The target was an aspartate/glutamate racemase family protein from Alphaproteobacteria.

Target sequence: MNAEARALERGGADLLILATNTMHKLADQMMAGVSVPLLHIADATAAAIRQKGLKNPGLMATAFTMEQAFYTDRLAAAGLCPLVPVAADRAGTHQIIYEELCRDIVNEDSRSRFVAIARRLAERGADCLILGCTEVGMLLDQGNVPVPVFDTTLVHCHAALTAALAG

Starting nanobody, numbered sequentially along the chain: EVQLVESGGGLVQPGGSLRLSCAASDYLSNFIVMGWYRQAPGKGREFVAAIDFYDLTLYADSVKGRFTISRDNSKNTVYLQMNSLRAEDTAVYYCAALHRRNLRHSYWGQGTQVTVSS

Folding the sequences together gives this model.
Amino acid sequence: MNAEARALERGGADLLILATNTMHKLADQMMAGVSVPLLHIADATAAAIRQKGLKNPGLMATAFTMEQAFYTDRLAAAGLCPLVPVAADRAGTHQIIYEELCRDIVNEDSRSRFVAIARRLAERGADCLILGCTEVGMLLDQGNVPVPVFDTTLVHCHAALTAALAG
Amino acid sequence: EVQLVESGGGLVQPGGSLRLSCAASDYLSNFIVMGWYRQAPGKGREFVAAIDFYDLTLYADSVKGRFTISRDNSKNTVYLQMNSLRAEDTAVYYCAALHRRNLRHSYWGQGTQVTVSS
């Protein structure tokens, strides 16, 4: 918000505090099941992808996000052609998120499975990969994915901080 | 357990340079933002510089143009290059970060002493 941006402008502001408050707000909205933050995240992510001249994002996220039309329709409305994994890969992604990653279990076999899913998306024509929830970003990043990565948590926070500092 | 370990502090003359390092025990892609704070004797802790994963940076006015924050994702390390050091830069410098898996708590290192003295 503007008060936090004005504190930053007054030369004592703290980007860490601003990011903390921004992420707390996002986490509270998502825990309450509000879908509007997901739409804002989709918009910010689409903008970042378009800025790089890319069009065909693969999406790895929860089954809800990958299988519900509202998120992919929002990306399509922004002029992108999103791809989701095949059903078996969506189920595997969802299972690892909820059985391992939500419990802070980081398994290297699961990392290899995620990398394989990302590769299959690239083979189907994905020119980038959206990491559509915080948990997927625990296993995947630019270092192990063969196409440009857009982590929606990081993209959203970056966009919010950029806007706060500009205003 | 997330840990941040600072290094690179020391004694330097006015006008000199130091490079601080903050090595993280996790991939930098798991941190929303990382940054540097300092605390001089008898003073409160003050913000110095911060960087997010997409290179958005912010600096305290007192260090703009002299300090540069950067990161090396392959080494899970954030740096603070400090040039044109002044006596008022003398402080313990702390690395701090916001981790995606604990959004309600910032992680802090133990600090590294920087002393600018003739």

All structures and effects on binding described here came from computational prediction, not from laboratory measurement.

## Variant 1: positions 32 and 56

The model estimated that changing binder Ile32 to Tyr and Leu56 to Tyr greatly diminished binding relative to the starting design, which remained the baseline. Ile32 in CDR1 had rested against target Met23 and Cys157, and Leu56 in CDR2 against target Leu161 and Leu165. The variant could not be placed reliably. Either bulky ring may have crowded these nonpolar helical surfaces.

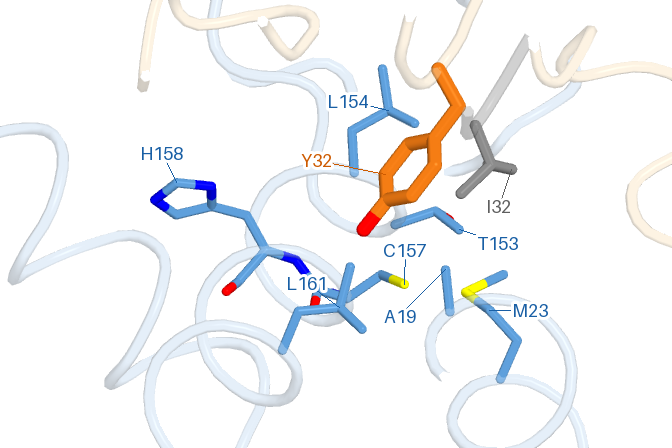
Ile32 to Tyr near target Met23 and Cys157, with the old side chain gray, the new one orange and target residues blue. Throughout, dashed lines are the polar contacts of just the one model drawn; the text follows the consensus of the predictions, so the two can differ.

## Variant 2: position 100

Compared with the baseline, the binder carrying Arg100 to His showed a predicted loss of affinity. This CDR3 arginine had formed a salt bridge with target Asp151, whereas the variant had no dependable binding orientation. Histidine, shorter and mostly uncharged, was probably a poor partner for the carboxylate. Arg100 stayed.

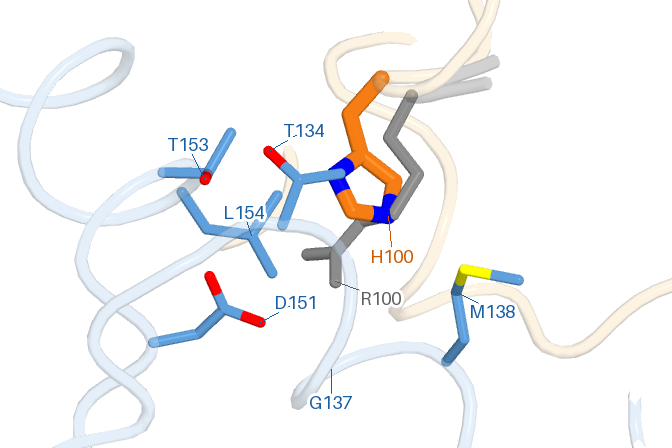
Arg100 to His near target Asp151, with the variant overlaid on the baseline pose.

## Variant 3: position 100

The Arg100 to Lys variant was predicted to bind much more tightly and became the baseline. Lysine preserved the salt bridge to target Asp151 and added packing against target Thr134 and Thr153. Elsewhere, binder Tyr27 gained a hydrogen bond to target Arg111, and binder Asn30 one to the backbone of target Gly137. The smaller charged group may have let the neighboring loops settle more closely.

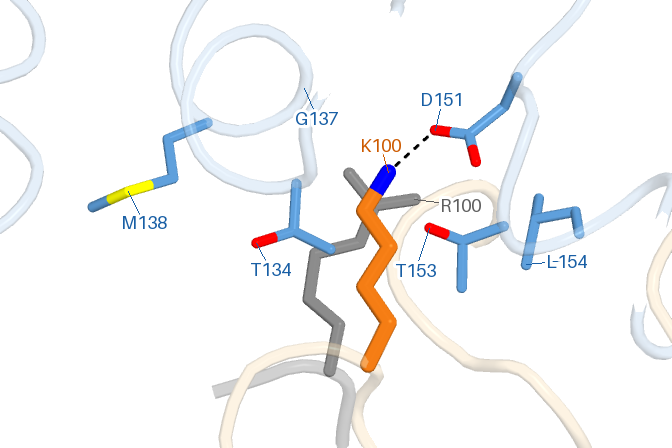
Arg100 to Lys among target Thr134, Asp151 and Thr153.

## Variant 4: positions 27 and 98

With Tyr27 to Lys and Leu98 to Pro, predicted affinity was essentially neither gained nor lost. In CDR1, Lys27 exchanged the hydrogen bond to target Arg111 for a salt bridge with target Asp141. In CDR3, Pro98 touched target Leu16, whereas leucine had met target Ala19 and Thr20. The binder shifted, with gains and losses apparently balancing, and neither substitution was kept.

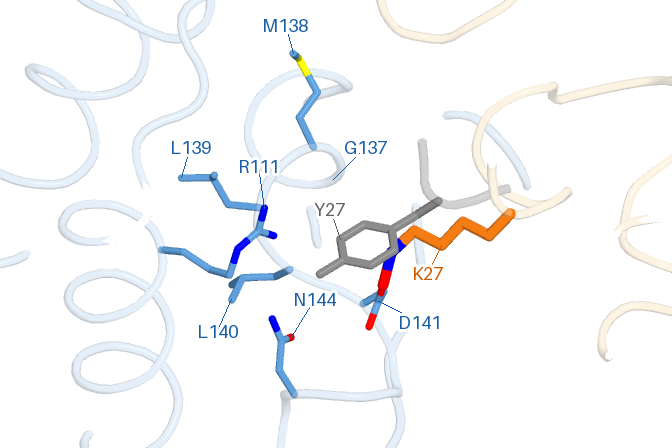
Tyr27 to Lys near target Arg111 and Asp141.

## Variant 5: position 101

With Arg101 to Ser, the binder was expected to hold the target more loosely. In the baseline, this CDR3 arginine formed salt bridges with target Asp104 and Glu135, hydrogen-bonded to target Thr134 and the backbone of target Leu101, and lay against target Met138. Serine made no lasting contact and the binder moved, suggesting that this acidic site needed both reach and positive charge. Arg101 was retained.

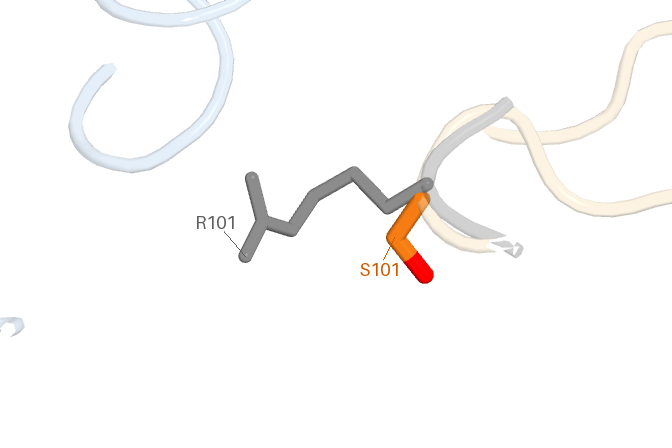
Arg101 to Ser, with the baseline binder overlaid on the new pose and no target residue near enough to draw.

## Variant 6: position 97

By the model's estimate, Ala97 to Tyr diminished binding. The alanine, at the base of CDR3, had only grazed target Leu16, and tyrosine found no steady partner. Binder Tyr27 and Asn30 also lost their hydrogen bonds to the target, so the ring may have disturbed the loops indirectly. The substitution was dropped.

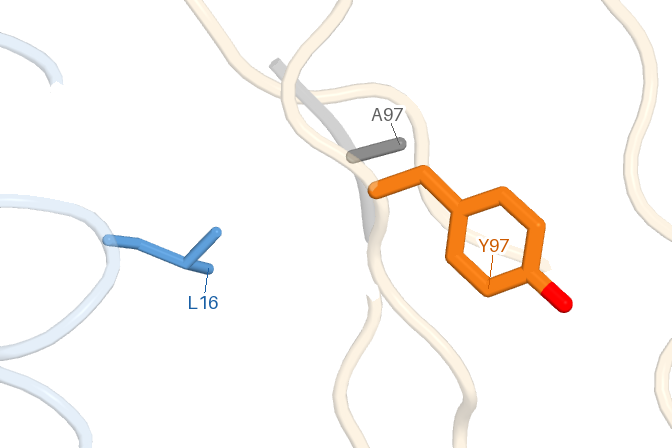
Ala97 to Tyr near target Leu16.

## Variant 7: position 56

Relative to the baseline, the binder carrying Leu56 to Ser showed a large loss of predicted affinity, and its position on the target became uncertain. A small polar side chain presumably could not cover target Leu161 and Leu165 as leucine had. This single substitution indicated how much that hydrophobic patch mattered, and Leu56 stayed.

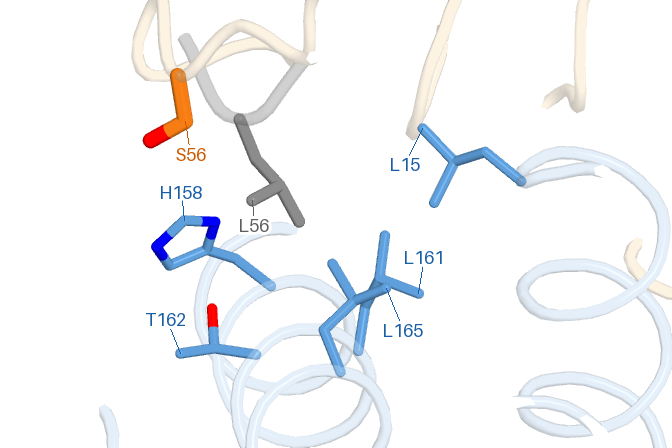
Leu56 to Ser near target Leu161 and Leu165.

## Variant 8: positions 30, 54, 56 and 103

The variant combining Asn30 to Phe, Tyr54 to Leu, Leu56 to Val and Leu103 to Val was predicted to bind far more weakly and was discarded. No reliable complex emerged. Phenylalanine lacked the amide of Asn30, which had bonded to target Gly137. The other substitutions shrank side chains that had covered target Leu154, Val155 and His158 (position 54), Leu161 and Leu165 (position 56), and Met23 (position 103). Their effects could not be separated.

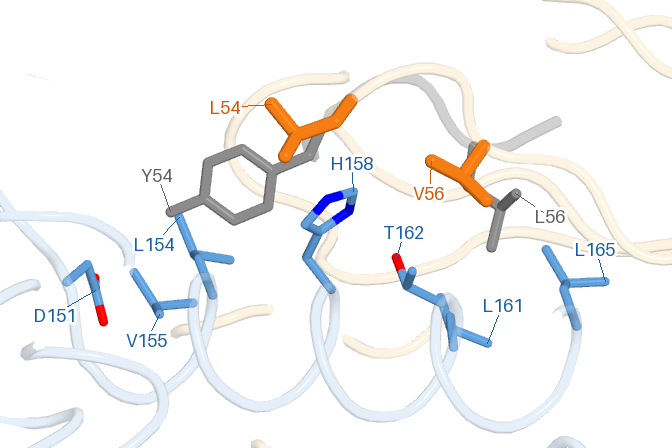
Tyr54 to Leu and Leu56 to Val near target Leu154, His158, Leu161 and Leu165.

## Variant 9: positions 52, 56, 101 and 106

As a result of Asp52 to Asn, Leu56 to Ile, Arg101 to Asn and Ser106 to Lys, much predicted affinity was lost, along with any well-defined pose. Asp52 in CDR2 had hydrogen-bonded to target His158, while Ser106 in CDR3 had brushed target Leu16. Removing the charge of Arg101 plausibly contributed, as in variant 5, but so could reshaping Leu56 or either other change. None was kept.

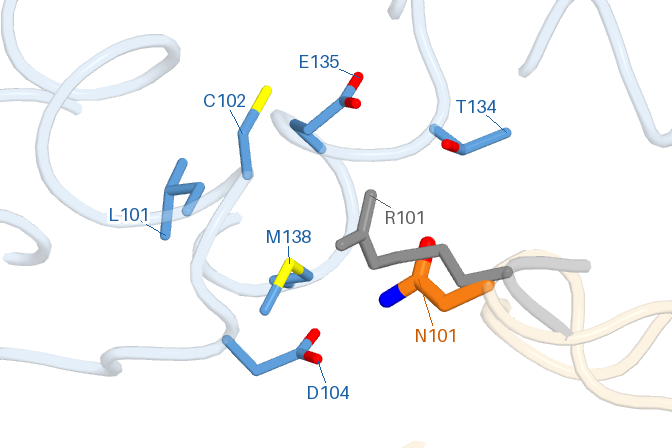
Arg101 to Asn near target Asp104 and Glu135, with the variant overlaid on the baseline pose.

## Variant 10: positions 31 and 101

With Phe31 to Val and Arg101 to Thr, the binder was modelled as binding more loosely, so the baseline stood. Position 31 in CDR1 only skimmed target Leu154 with either residue. Thr101 still touched target Met138 but made none of the arginine's salt bridges or hydrogen bonds, making it the likelier cause.

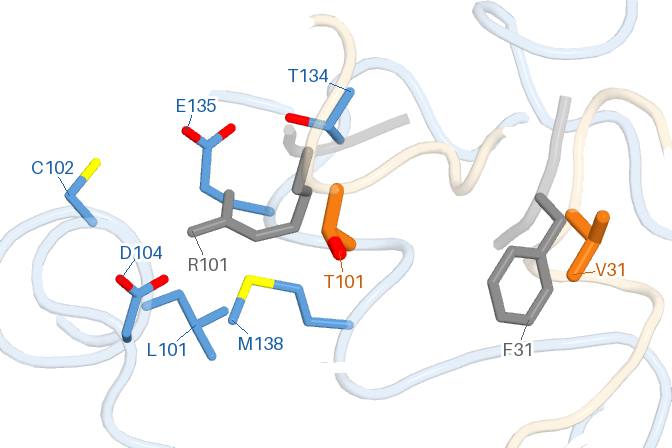
Arg101 to Thr and Phe31 to Val, with target Asp104, Glu135 and Met138 drawn.

## Variant 11: position 54

The model estimated that Tyr54 to Leu sharply diminished binding. The CDR2 tyrosine had spanned target Leu154, Val155 and His158. Leucine kept only His158 of these and, as the binder shifted, made a backbone hydrogen bond to target Gln51. The broad aromatic ring seemed to hold the binder in place on this helix in a way that hydrophobicity alone could not. Tyr54 was retained.

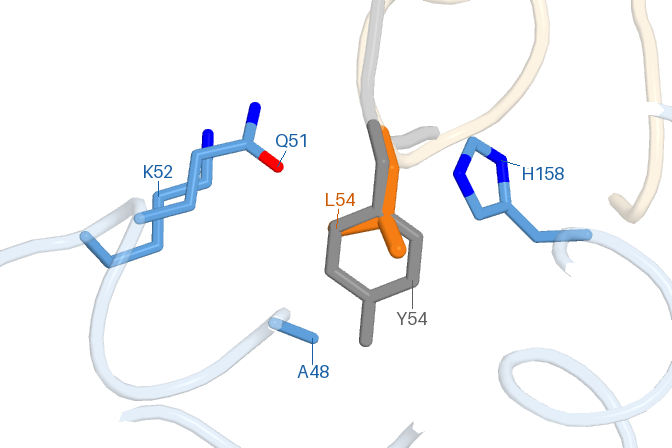
Tyr54 to Leu near target Gln51 and His158, with the baseline binder overlaid on the new pose.

## Variant 12: positions 33 and 58

Against the baseline, the binder carrying Val33 to Glu and Leu58 to Glu showed a large predicted loss of affinity and was set aside. Val33 in CDR1 had nestled against target Leu15, Leu16 and Ala19, and Leu58 in CDR2 against target Ala13, Asp14 and Leu15. The pose changed, leaving Glu33 faintly touching target Leu161 and Glu58 against target Leu165. Burying carboxylates on a largely nonpolar patch, beside an aspartate, was probably too costly.

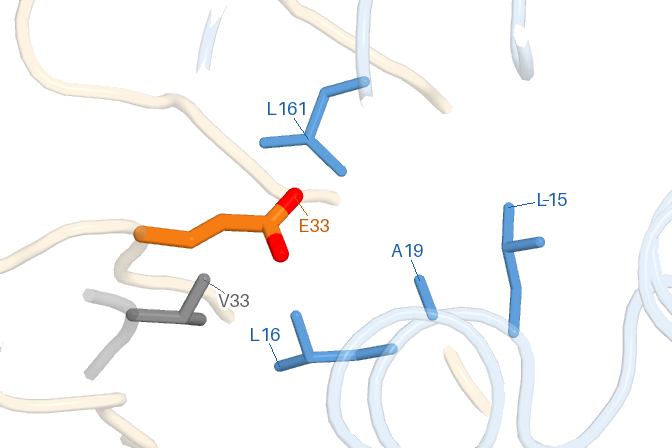
Val33 to Glu with target Leu15, Leu16, Ala19 and Leu161.

## Variant 13: positions 27 and 104

The variant with Tyr27 to Trp and Arg104 to Lys was predicted to bind more tightly and became the baseline. Trp27 gave up the hydrogen bond to target Arg111 but spread across target Leu139, Leu140 and Asp141, where tyrosine had packed only against Asp141. Position 104 in CDR3 hardly met target His24 before or after. The larger ring was therefore the more plausible source of the gain, though it was not tested alone.

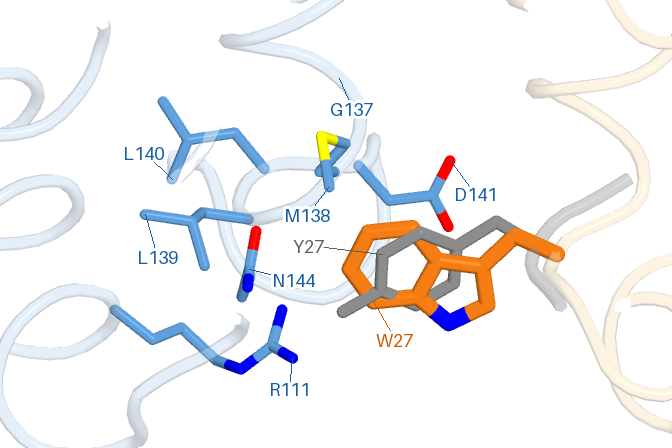
Tyr27 to Trp beside target Leu139, Leu140 and Asp141.

## Variant 14: positions 100 and 104

Following Lys100 to His and Lys104 to Arg, predicted affinity fell steeply. His100 still touched target Thr134 but lost the salt bridge to target Asp151, and neighboring binder Arg101 lost hydrogen bonds. Arg104 packed against target His24 and paired with target Asp28, yet this did not compensate. Together with variant 2, the result suggested that the charge at position 100 mattered more. Both lysines stayed.

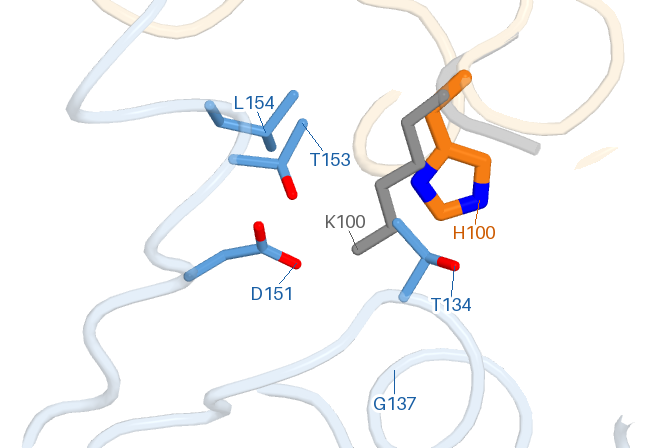
Lys100 to His near target Thr134 and Asp151.

## Variant 15: positions 27, 54, 103 and 104

With Trp27 to Tyr, Tyr54 to Gln, Leu103 to Asn and Lys104 to Asn, the binder was expected to bind far more loosely, and the model could not settle on a pose. Polar amides replaced the ring on target Leu154 and Val155 and the leucine on target Met23, while the ring at position 27 shrank. Lost nonpolar packing was a reasonable collective explanation, and the baseline was unchanged.

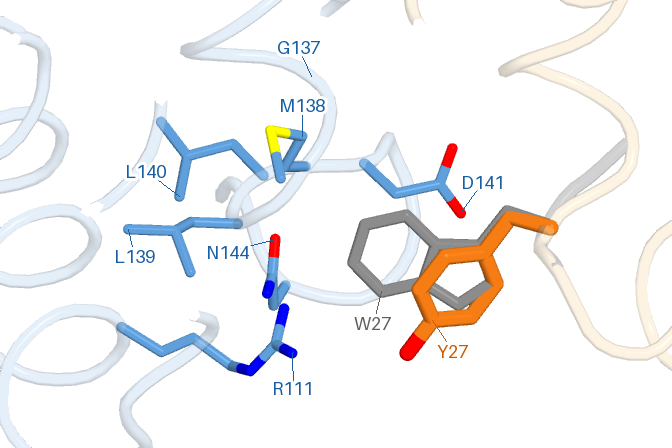
Trp27 to Tyr near target Leu139, Leu140 and Asp141, with the variant overlaid on the baseline pose.

## Variant 16: positions 27, 33, 52 and 100

The model estimated that Trp27 to Tyr, Val33 to Phe, Asp52 to Ser and Lys100 to Arg together greatly diminished binding. No trustworthy pose was found, and none was carried forward. Two substitutions restored residues from earlier, lower-ranked baselines. In addition, Phe33 may have overfilled the space by target Leu15, Leu16 and Ala19, and Ser52 may have fallen short of target His158.

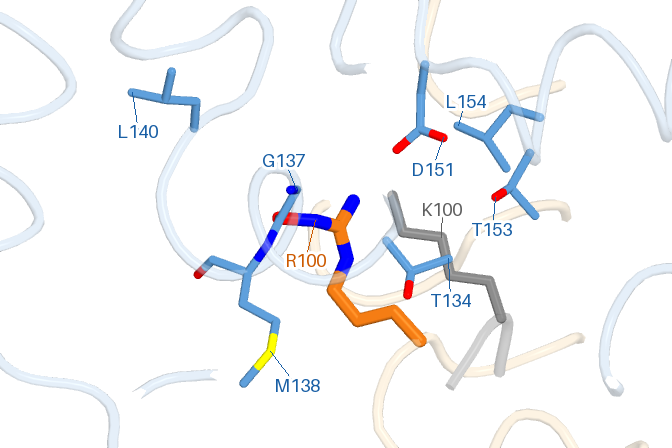
Lys100 to Arg near target Thr134 and Asp151.

## Variant 17: positions 30, 34, 50 and 106

In comparison with the baseline, the binder carrying Asn30 to Ser, Met34 to Val, Ala50 to Gly and Ser106 to Leu showed a predicted gain in affinity and replaced it. Leu106 packed against target Leu16, which serine had only brushed, and Val34 came into slight contact with the same residue. Gly50 touched target Leu15 less than alanine had, but binder Phe47 now lay against it. Better coverage of these two leucines may have outweighed the lost hydrogen bond from Asn30 to target Gly137, although no substitution could be credited individually.

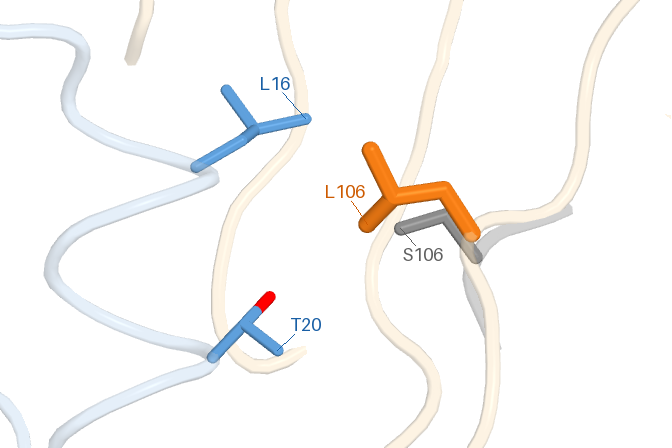
Ser106 to Leu near target Leu16 and Thr20.

## Variant 18: position 104

The Lys104 to Tyr variant and the baseline were predicted to bind about equally. Tyrosine rested against target His24, which lysine had scarcely reached, but this apparently peripheral contact brought no clear benefit. Lys104 was kept.

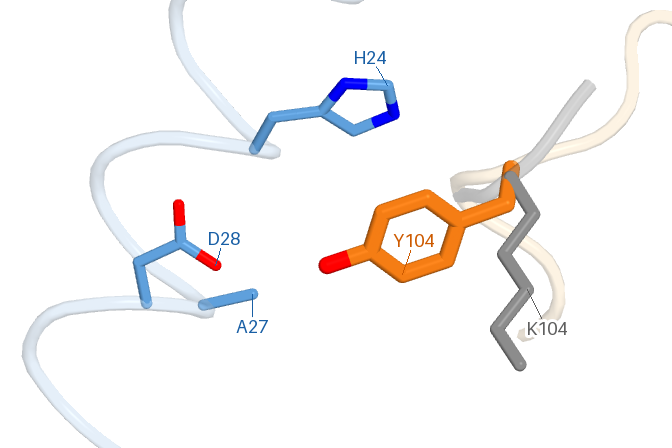
Lys104 to Tyr near target His24, Ala27 and Asp28.

## What the predictions favored

Variant 17 was the best design, with a confidently modelled interface and much stronger predicted binding than the starting nanobody. It carried Tyr27 to Trp, Asn30 to Ser, Met34 to Val, Ala50 to Gly, Arg100 to Lys, Arg104 to Lys and Ser106 to Leu.

Final sequence: EVQLVESGGGLVQPGGSLRLSCAASDWLSSFIVVGWYRQAPGKGREFVAGIDFYDLTLYADSVKGRFTISRDNSKNTVYLQMNSLRAEDTAVYYCAALHKRNLKHLYWGQGTQVTVSS

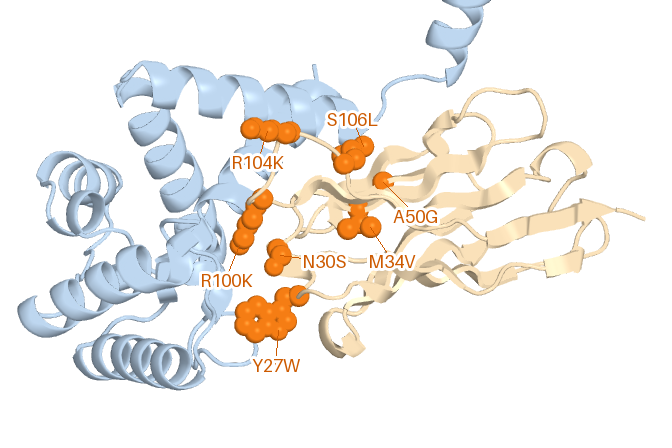
The final complex, with the target pale blue, the binder pale orange and side chains differing from the start shown as orange spheres.

The predictions favored a broad hydrophobic contact flanked by well-placed positive charges. Single substitutions gave the clearest evidence for four binder positions: lysine at 100 for target Asp151, arginine at 101 for target Asp104 and Glu135, an aromatic tyrosine at 54 across target Leu154, Val155 and His158, and leucine at 56 on target Leu161 and Leu165.

Combined substitutions gave less direct support for tryptophan at binder position 27 over target Leu139 and Leu140, and for aliphatic side chains at 32, 33, 58, 103 and 106 on the surface around target Leu15, Leu16, Ala19 and Met23. Binder Tyr37 and Asp52 supplied hydrogen bonds to target Asp14 and His158, respectively, while position 104 appeared tolerant.

The predictions disfavored removing the positive charge at binder position 100 or 101, shrinking 54 or 56, and introducing polar or acidic residues over the target's nonpolar patches. Tyrosine at 97 was also unfavorable, as was every combination that put an aromatic ring at 32, 33 or 56.